# Fitting a nanobody to a bacterial adenylyltransferase

The target is a probable nicotinate-nucleotide adenylyltransferase from a Deltaproteobacteria bacterium, a type of enzyme that helps make NAD. The site spans the end of a helix, several strands and their neighboring loops, with arginines scattered around a small hydrophobic patch.

Target: MHRRSRRGHRVRIGLFGGTFNPVHAAHLRAAEEVRERCSLDRVEFVVSAVPPHKNASGVAPAEHRRHMLELALEDNPAFVVNTSEIERAGRSYSIDTILAAQARTSAAHFTFVLGADAFAEIESWKRFDEIFARCDVAVLSRPGVTIERPPIAVEKAFCYDSDRRVYVHASGNALAFVPITPLMISASDIRQRCADGRSIRYLVPRAVEEYIAAHGLYVGRAAAS

Starting nanobody: QVQLQESGGGLVQAGGSLRLSCATSTHISSDYNMAWFRQAPGKEREFVAVLMGILRPPDYANSVKNRFTISRDNAKNTVYLQMNSLKPEDTAVYYCAARKYGPGVGDEEHYDNWGQGTQVTVSS

Here is the predicted structure of the unmutated complex.
């Protein structure tokens, strides 16, 4: 199936990478706001096999994280799970995910979406400079809190476009800082609440809450650490 | 409420060029996607080009790609459609449209602010 609409414009797809351990309301709200703000037709939630910058201790198995995403996204036809990173043999890197998505759907326009904390660490990512060369990048930001500039290591490849209020990479792709509603909800707090026997009601979708309980996720000493 | 007014249409020979202008009543922020649509006699209105507010690139219908260029001048509150290498098939009423950001950037049903249109006629 071609990814251009029947009216001739390119399909616009966001790639939103994360551990989703578990997926929670702040992930879902941010994805919806970036989908609207960046005029995306679809957002693909790219679940990681291994957290890129965290100790793997306390991470639920990838198949559980995938299933919780499927439950969380069930009611939004614009949101889908992308399993390419958990299906890939060996280590999985965001640049490889971007290249694979572009190869699968060459007619589509891709935006790589990431949170401000992940963006702060982006210089440690494999071939991170190529990410900016390959697609638009949208950083989920909180106005007045997030430092909104290109990584220092590659800042000379960007020029600021004051009319559009975005940075333009030498490739022609954009780096945009997209303001989102700041929800103080984190996966680590959710995991700690599970370990403590405290409620996670309304921090995650109801189906995700039920899944966590049914499978005993995050209740052991290792999950809390 | 944004009001839009197109201008620059007219009669031109095939192979010629025209530039359409779309003046807006107020400053159009990067929150808005700006588009051109066209309607030939007896046909459905169709997408021509769109300029998104914060991300790249502009997008074009296949029939006009590499011949038409959409741009904006924020200082003048104006969106342009530069039309080169015009063909008789480009004959239509051209409409400027605006909507706040959102999916389906080329889907006319999402646009709630429309100009009255300007006629472009391309003779062979």
């Amino acid at each position: 199936m071609h990814r251009r609409s029947r009216r001739g414009h390119r399909v616009r797809i966001g790639l939103f990478g994360g551990t989703f351990n578990p997926v929670h309301a702040a992930h879902l709200r941010a994805a919806e706001e970036v989908r609207e703000r960046c005029s995306l037709d679809r957002v693909e939630f790219v679940v990681s096999a291994v957290p890129p910058h965290k100790n793997a201790s306390g991470v639920a198995p990838a198949e559980h994280r995938r299933h919780m995403l499927e439950l969380a996204l069930e009611d939004n036809p614009a949101f889908v799970v992308n399993t390419s990173e958990i299906e890939r043999a060996g280590r999985s890197y965001s640049i490889d995910t971007i290249l694979a998505a572009q190869a699968r759907t060459s007619a589509a326009h891709f935006t790589f979406v990431l949170g401000a904390d992940a963006f702060a660490e982006i210089e440690s990512w494999k071939r991170f400079d190529e990410i900016f060369a390959r697609c638009d990048v949208a950083v989920l930001s909180r106005p007045g809190v997030t430092i909104e500039r290109p990584p220092i290591a590659v800042e000379k490849a960007f020029c600021y476009d004051s009319d559009r209020r975005v940075y333009v990479h030498a490739s022609g792709n954009a780096l945009a800082f997209v303001p989102i509603t700041p929800l103080m909800i984190s996966a680590s707090d959710i995991r700690q609440r599970c370990a403590d026997g405290r409620s996670i009601r309304y921090l995650v979708p109801r189906a995700v809450e039920e899944y966590i309980a049914a499978h005993g996720l995050y209740v052991g000493r290792a999950a809390a650490s | 409420q944004v009001q839009l007014q197109e201008s620059g249409g007219g009669l031109v020979q095939a192979g010629g060029s025209l530039r359409l202008s779309c003046a807006t009543s107020t400053h159009i922020s990067s929150d808005y996607n700006m588009a051109w649509f066209r309607q030939a006699p007896g046909k459905e209105r169709e997408f021509v080009a769109v300029l998104m507010g914060i991300l790249r690139p502009p997008d074009y219908a296949n029939s006009v790609k590499n011949r038409f260029t959409i741009s904006r001048d924020n200082a003048k509150n104006t969106v342009y459609l530069q039309m080169n290498s015009l063909k008789p098939e480009d004959t239509a009423v051209y409409y400027c449209a605006a909507r706040k950001y959102g999916p389906g950037v080329g889907d006319e049903e999402h646009y709630d602010n429309w100009g009255q249109g300007t006629q472009v006629t391309v003779s062979s």

Every structure and outcome here is a prediction, with no affinity measurements behind it. Numbering is sequential along each chain and follows no antibody scheme. Each mutant is built from, and compared with, the best design so far, called the reference.

## CDR2 and CDR3 across the site

The first mutant, I54V in CDR2 with G106S in CDR3, ranks far worse. In the reference, the binder's Ile54 rests against the target's Arg37, while its Gly106 only grazes the target's Arg7 and His9. The mutant cannot be placed reliably, so its contacts offer no explanation.

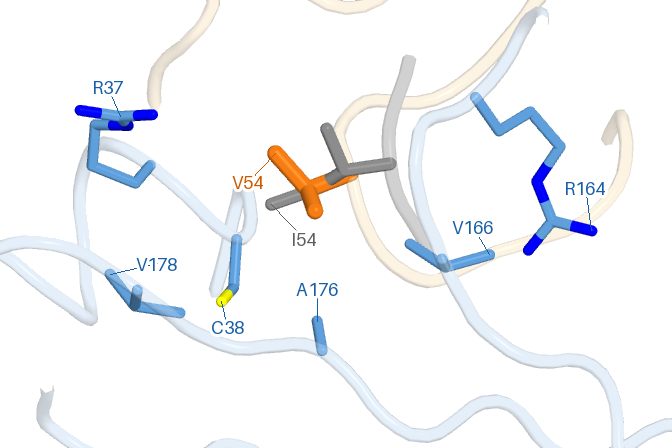
I54V near the target's Arg37 and Cys38, with the old side chain gray, the new one orange and target residues blue. Throughout, dashed lines are the polar contacts of just the one model drawn; the text follows the consensus of the predictions, so the two can differ.

L55V with D59N, both in CDR2, is predicted to impair binding severely. The binder's Leu55 nestles against the target's Cys38, Thr111 and Asp136, and its Asp59 forms a salt bridge to the target's Arg4. Valine has less reach and asparagine no charge, but with no dependable pose, either could be responsible.

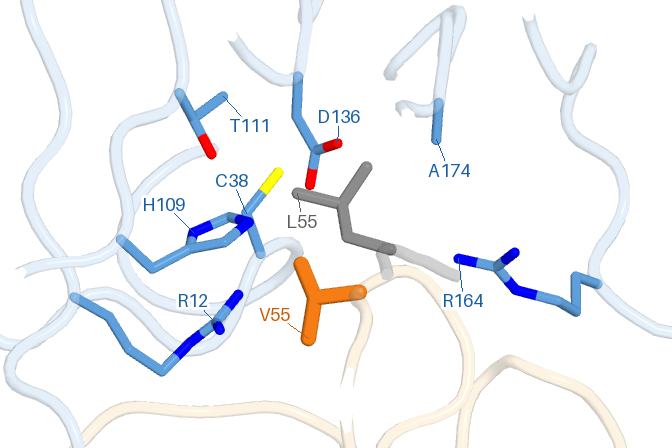
L55V among the target's Cys38, Thr111 and Asp136.

In CDR3, Y101E with G102Y ranks far worse. The binder's Tyr101 lies against the target's Glu36 and Arg37, and its Gly102 backbone hydrogen-bonds to the target's Glu36 and Ser39. Such a close approach may leave no room for a ring, though the mutant's placement is too uncertain to tell.

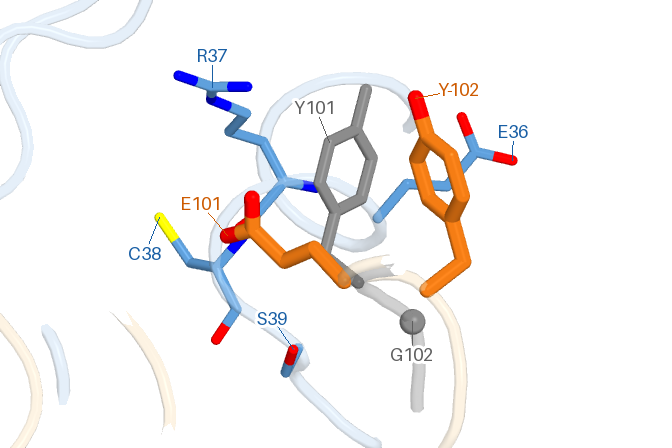
Y101E and G102Y, laid onto the earlier design's pose, beside target residues Glu36 to Ser39.

## Around the target's Asp136, Arg164 and Arg165

R56K with P57T, in CDR2, is predicted to boost binding greatly. The binder's Arg56 sits close to the like-charged target Arg164; lysine, though still positive, settles against the target's Arg164, Val166 and Val168. The binder's Pro57 leans on the target's His109, whereas threonine hydrogen-bonds to the target's Asp136. Eased repulsion and the new bond may both contribute. This pair becomes the reference.

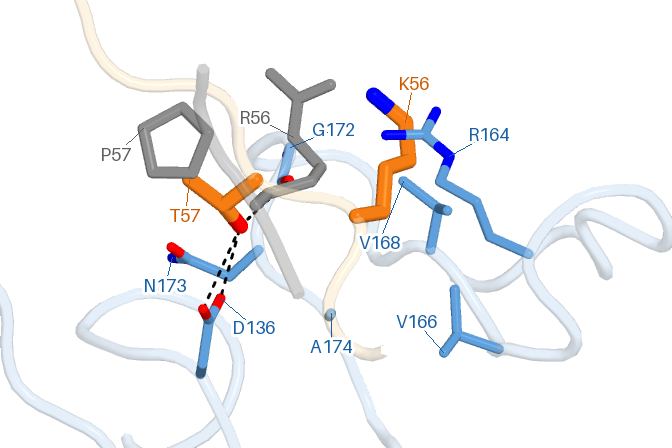
R56K and P57T with the target's Asp136, Arg164, Val166 and Val168.

Combining D59T in CDR2 with G102Q in CDR3 ranks far worse. In the reference, the binder's Asp59 hydrogen-bonds to the backbone of the target's Arg10, and its Gly102 backbone to the target's Ser39. Losing the acid or crowding the glycine's spot could matter, but no trustworthy pose emerges.

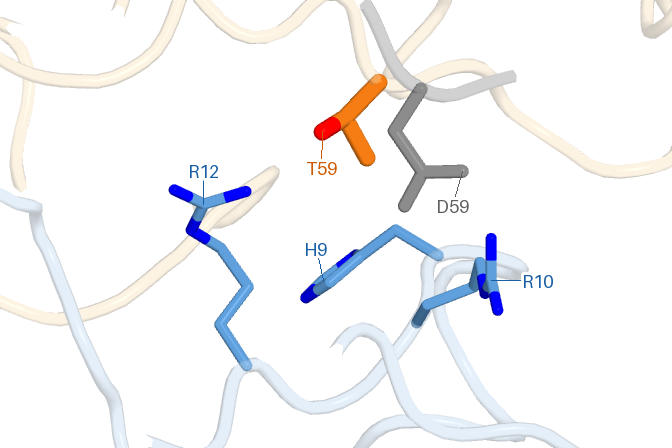
D59T beside the target's His9, Arg10 and Arg12.

I54V with K56S, both in CDR2, ranks better. The binder's Val54 only brushes the target's Arg37, and its Ser56 has little contact where lysine lay along the target's Arg164. Lighter contact does not explain a gain, though shedding positive charge here might. Both edits are kept, so Val54 is acceptable in this setting.

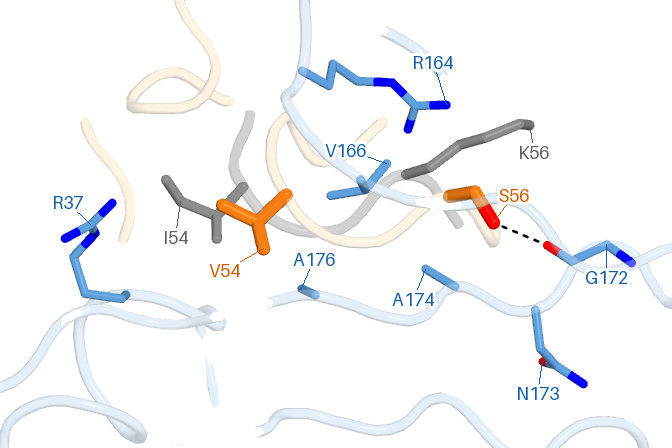
K56S and I54V near the target's Arg37, Arg164 and Val166.

S30D, alone in CDR1, is predicted to improve binding and joins the reference. The serine skims the target's Arg164 and the aspartate skims its Arg165, while the binder's Val54 settles against the target's Arg37. An acid plausibly suits this positive patch even without tight contact.

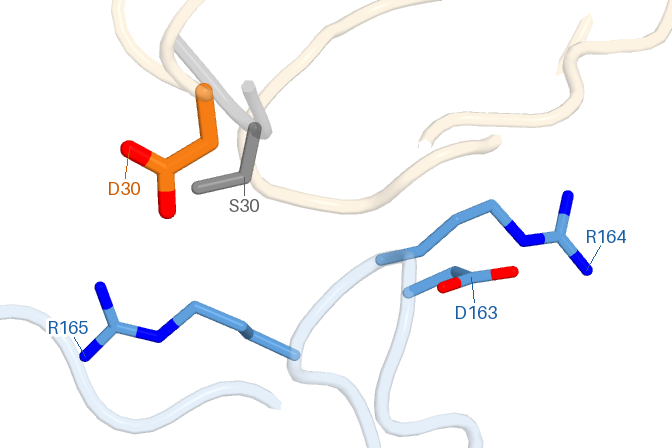
S30D near the target's Asp163, Arg164 and Arg165.

## The hydrophobic patch and the Arg12 strand

The CDR2 mutant G53L with L55F ranks worse. Binder position 53 makes only glancing contact with the target's Arg164 either way. At 55, leucine fits against the target's Cys38, Thr111, Asp136 and Ala174, but phenylalanine rests only on its Ala176. The added bulk may unseat the loop.

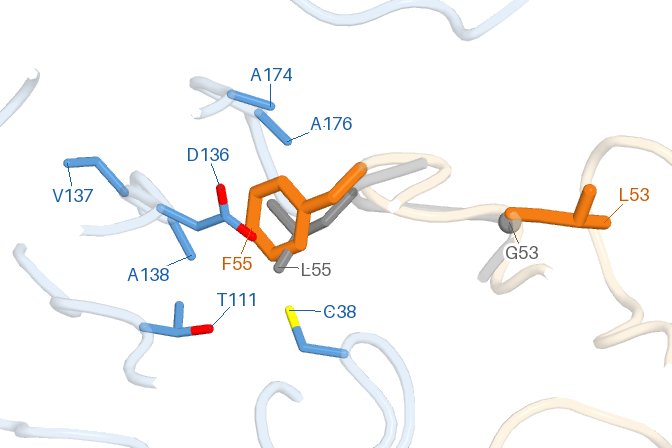
L55F and G53L with the target's Cys38, Thr111, Asp136 and Ala176.

M52A in CDR2 with G106Y in CDR3 is predicted to boost binding. The binder's Met52 presses on the target's Arg12, whereas alanine hydrogen-bonds to it through the backbone. The binder's Gly106 hardly reaches the target's His9, while tyrosine lies along the target's Arg10, Val11 and Arg12.

The pose also shifts, giving the binder's Val54 and Leu55 backbone hydrogen bonds to the target's Arg37 and Arg164, respectively. The gain may owe as much to this reseating as to either side chain. Both edits carry forward.

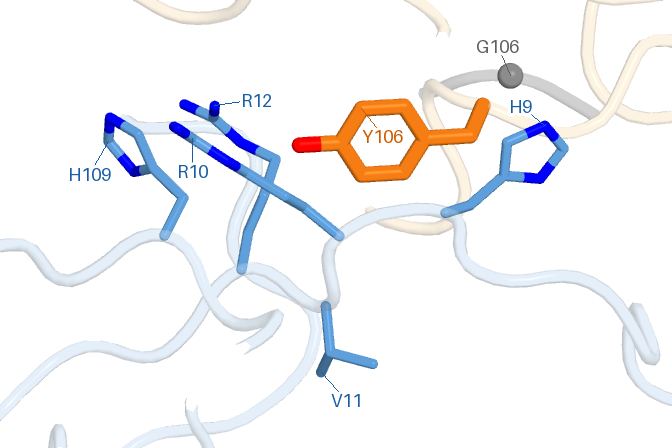
G106Y alongside the target's Arg10, Val11 and Arg12.

G53A with L55F, in CDR2, is predicted to diminish binding. Like glycine, the binder's Ala53 barely meets the target's Arg37 to Ser39. Its Phe55 keeps leucine's contacts and adds the target's Cys38, Thr111, Val137 and Ala138. However, binder residues 52, 54 and 56 lose backbone hydrogen bonds, suggesting that the extra packing costs the loop its fit.

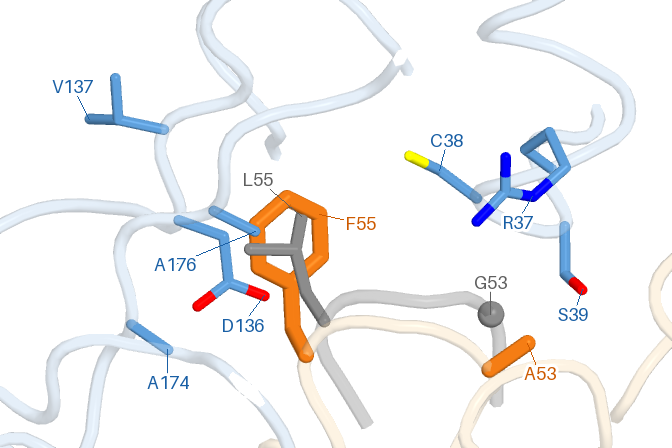
L55F and G53A with the target's Cys38, Asp136, Val137 and Ala174.

## The CDR loops and their arginine partners

S56R in CDR2 with Y106S in CDR3 ranks about the same, and the reference stands. Like serine, the binder's Arg56 hydrogen-bonds to the target's Arg164. Its Ser106 trades tyrosine's contacts along the strand for a hydrogen bond to the target's His9. The edits may offset each other, but in this pose a positive residue at 56 is tolerable and the ring at 106 is not indispensable.

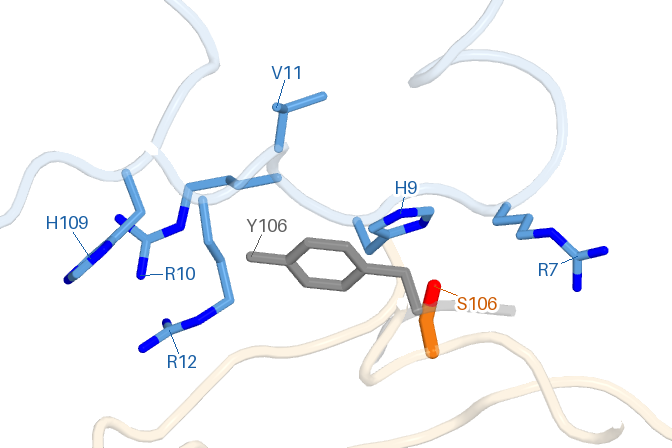
Y106S near the target's His9, Arg10 and Arg12.

The CDR3 pair Y101E and Y106Q is predicted to impair binding. The binder's Glu101 forms a salt bridge with the target's Arg37, where tyrosine packed, but also lies against the target's acidic Glu36. Its Gln106 hydrogen-bonds to the backbone of the target's Arg10 and gives up contact with Val11 and Arg12. The new polar bonds apparently fail to repay the loss of both rings.

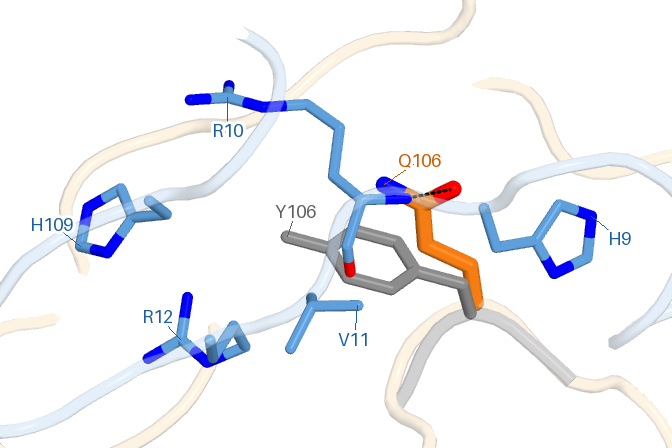
Y106Q beside the target's His9, Arg10 and Val11.

G53D with S56H, in CDR2, ranks far worse. Where glycine made little contact, the binder's Asp53 bridges to the target's Arg12 but also approaches the like-charged target Asp136. The binder's Ala52 loses its bond to that arginine, while its His56 still hydrogen-bonds to the target's Arg164. Crowding and repulsion at 53 are plausible causes, though not isolated.

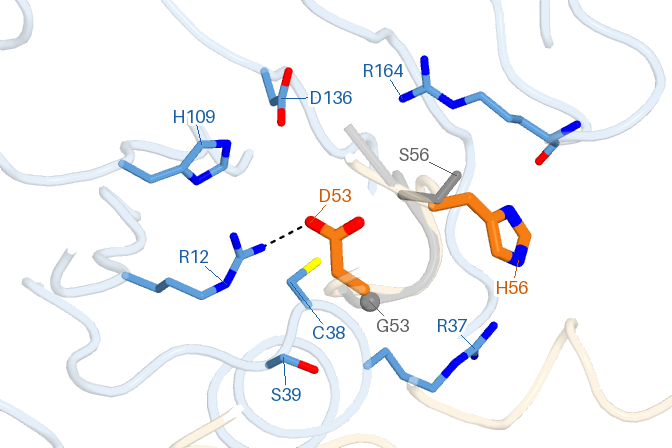
G53D and S56H with the target's Arg12, Asp136 and Arg164.

A52M with V54I, restoring the original CDR2 residues, ranks worse. Both larger side chains pack against the target, Met52 on its Arg12 and Ile54 on its Arg37, Cys38 and Val178. Yet both lose their backbone hydrogen bonds, as does the binder's Leu55. Smaller residues seem to let the main chain sit closer.

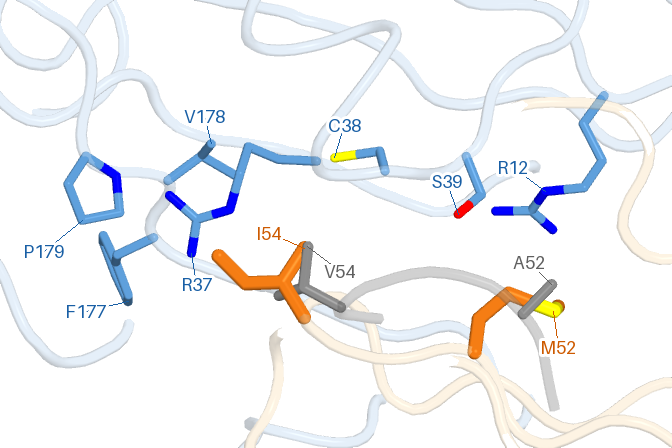
V54I and A52M near the target's Arg12, Arg37, Cys38 and Val178.

## The whole interface

The best design carries S30D, M52A, I54V, R56S, P57T and G106Y. It ranks far better than the start, with a confidently modelled interface.

Final nanobody: QVQLQESGGGLVQAGGSLRLSCATSTHISDDYNMAWFRQAPGKEREFVAVLAGVLSTPDYANSVKNRFTISRDNAKNTVYLQMNSLKPEDTAVYYCAARKYGPGVYDEEHYDNWGQGTQVTVSS

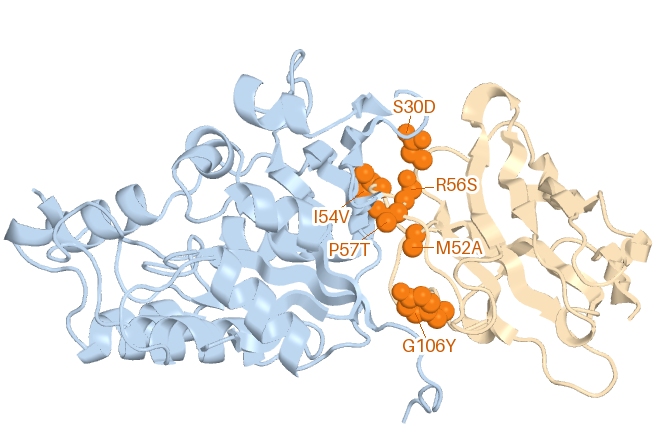
The final complex, target pale blue and binder pale orange, with side chains that differ from the start as orange spheres.

The predictions favor a compact CDR2 whose backbone can reach the target's Arg12, Arg37 and Arg164: alanine at 52, glycine at 53 and valine at 54. Leu55 supplies a medium hydrophobic side chain against the target's Ala174 to Ala176. Small hydroxyl residues suit 56 and 57, bonding to the target's Arg164 and Asp136, although 56 accepts other options.

At the edges, the models favor acids at binder positions 30 and 59, which end up in salt bridges with the target's Arg165 and Arg10. In CDR3, they favor Tyr101 against the target's Arg37 and Gly102 beside its Ser39, with Tyr106 a plausible but replaceable partner for the Arg12 strand.

Avoid enlarging binder residues 52 to 55, replacing Gly102 or removing the acid at 59. Be wary, too, of acids at 53 and 101, where a target arginine has an acidic neighbor. These cautions come from paired edits, so they are less certain for any single position.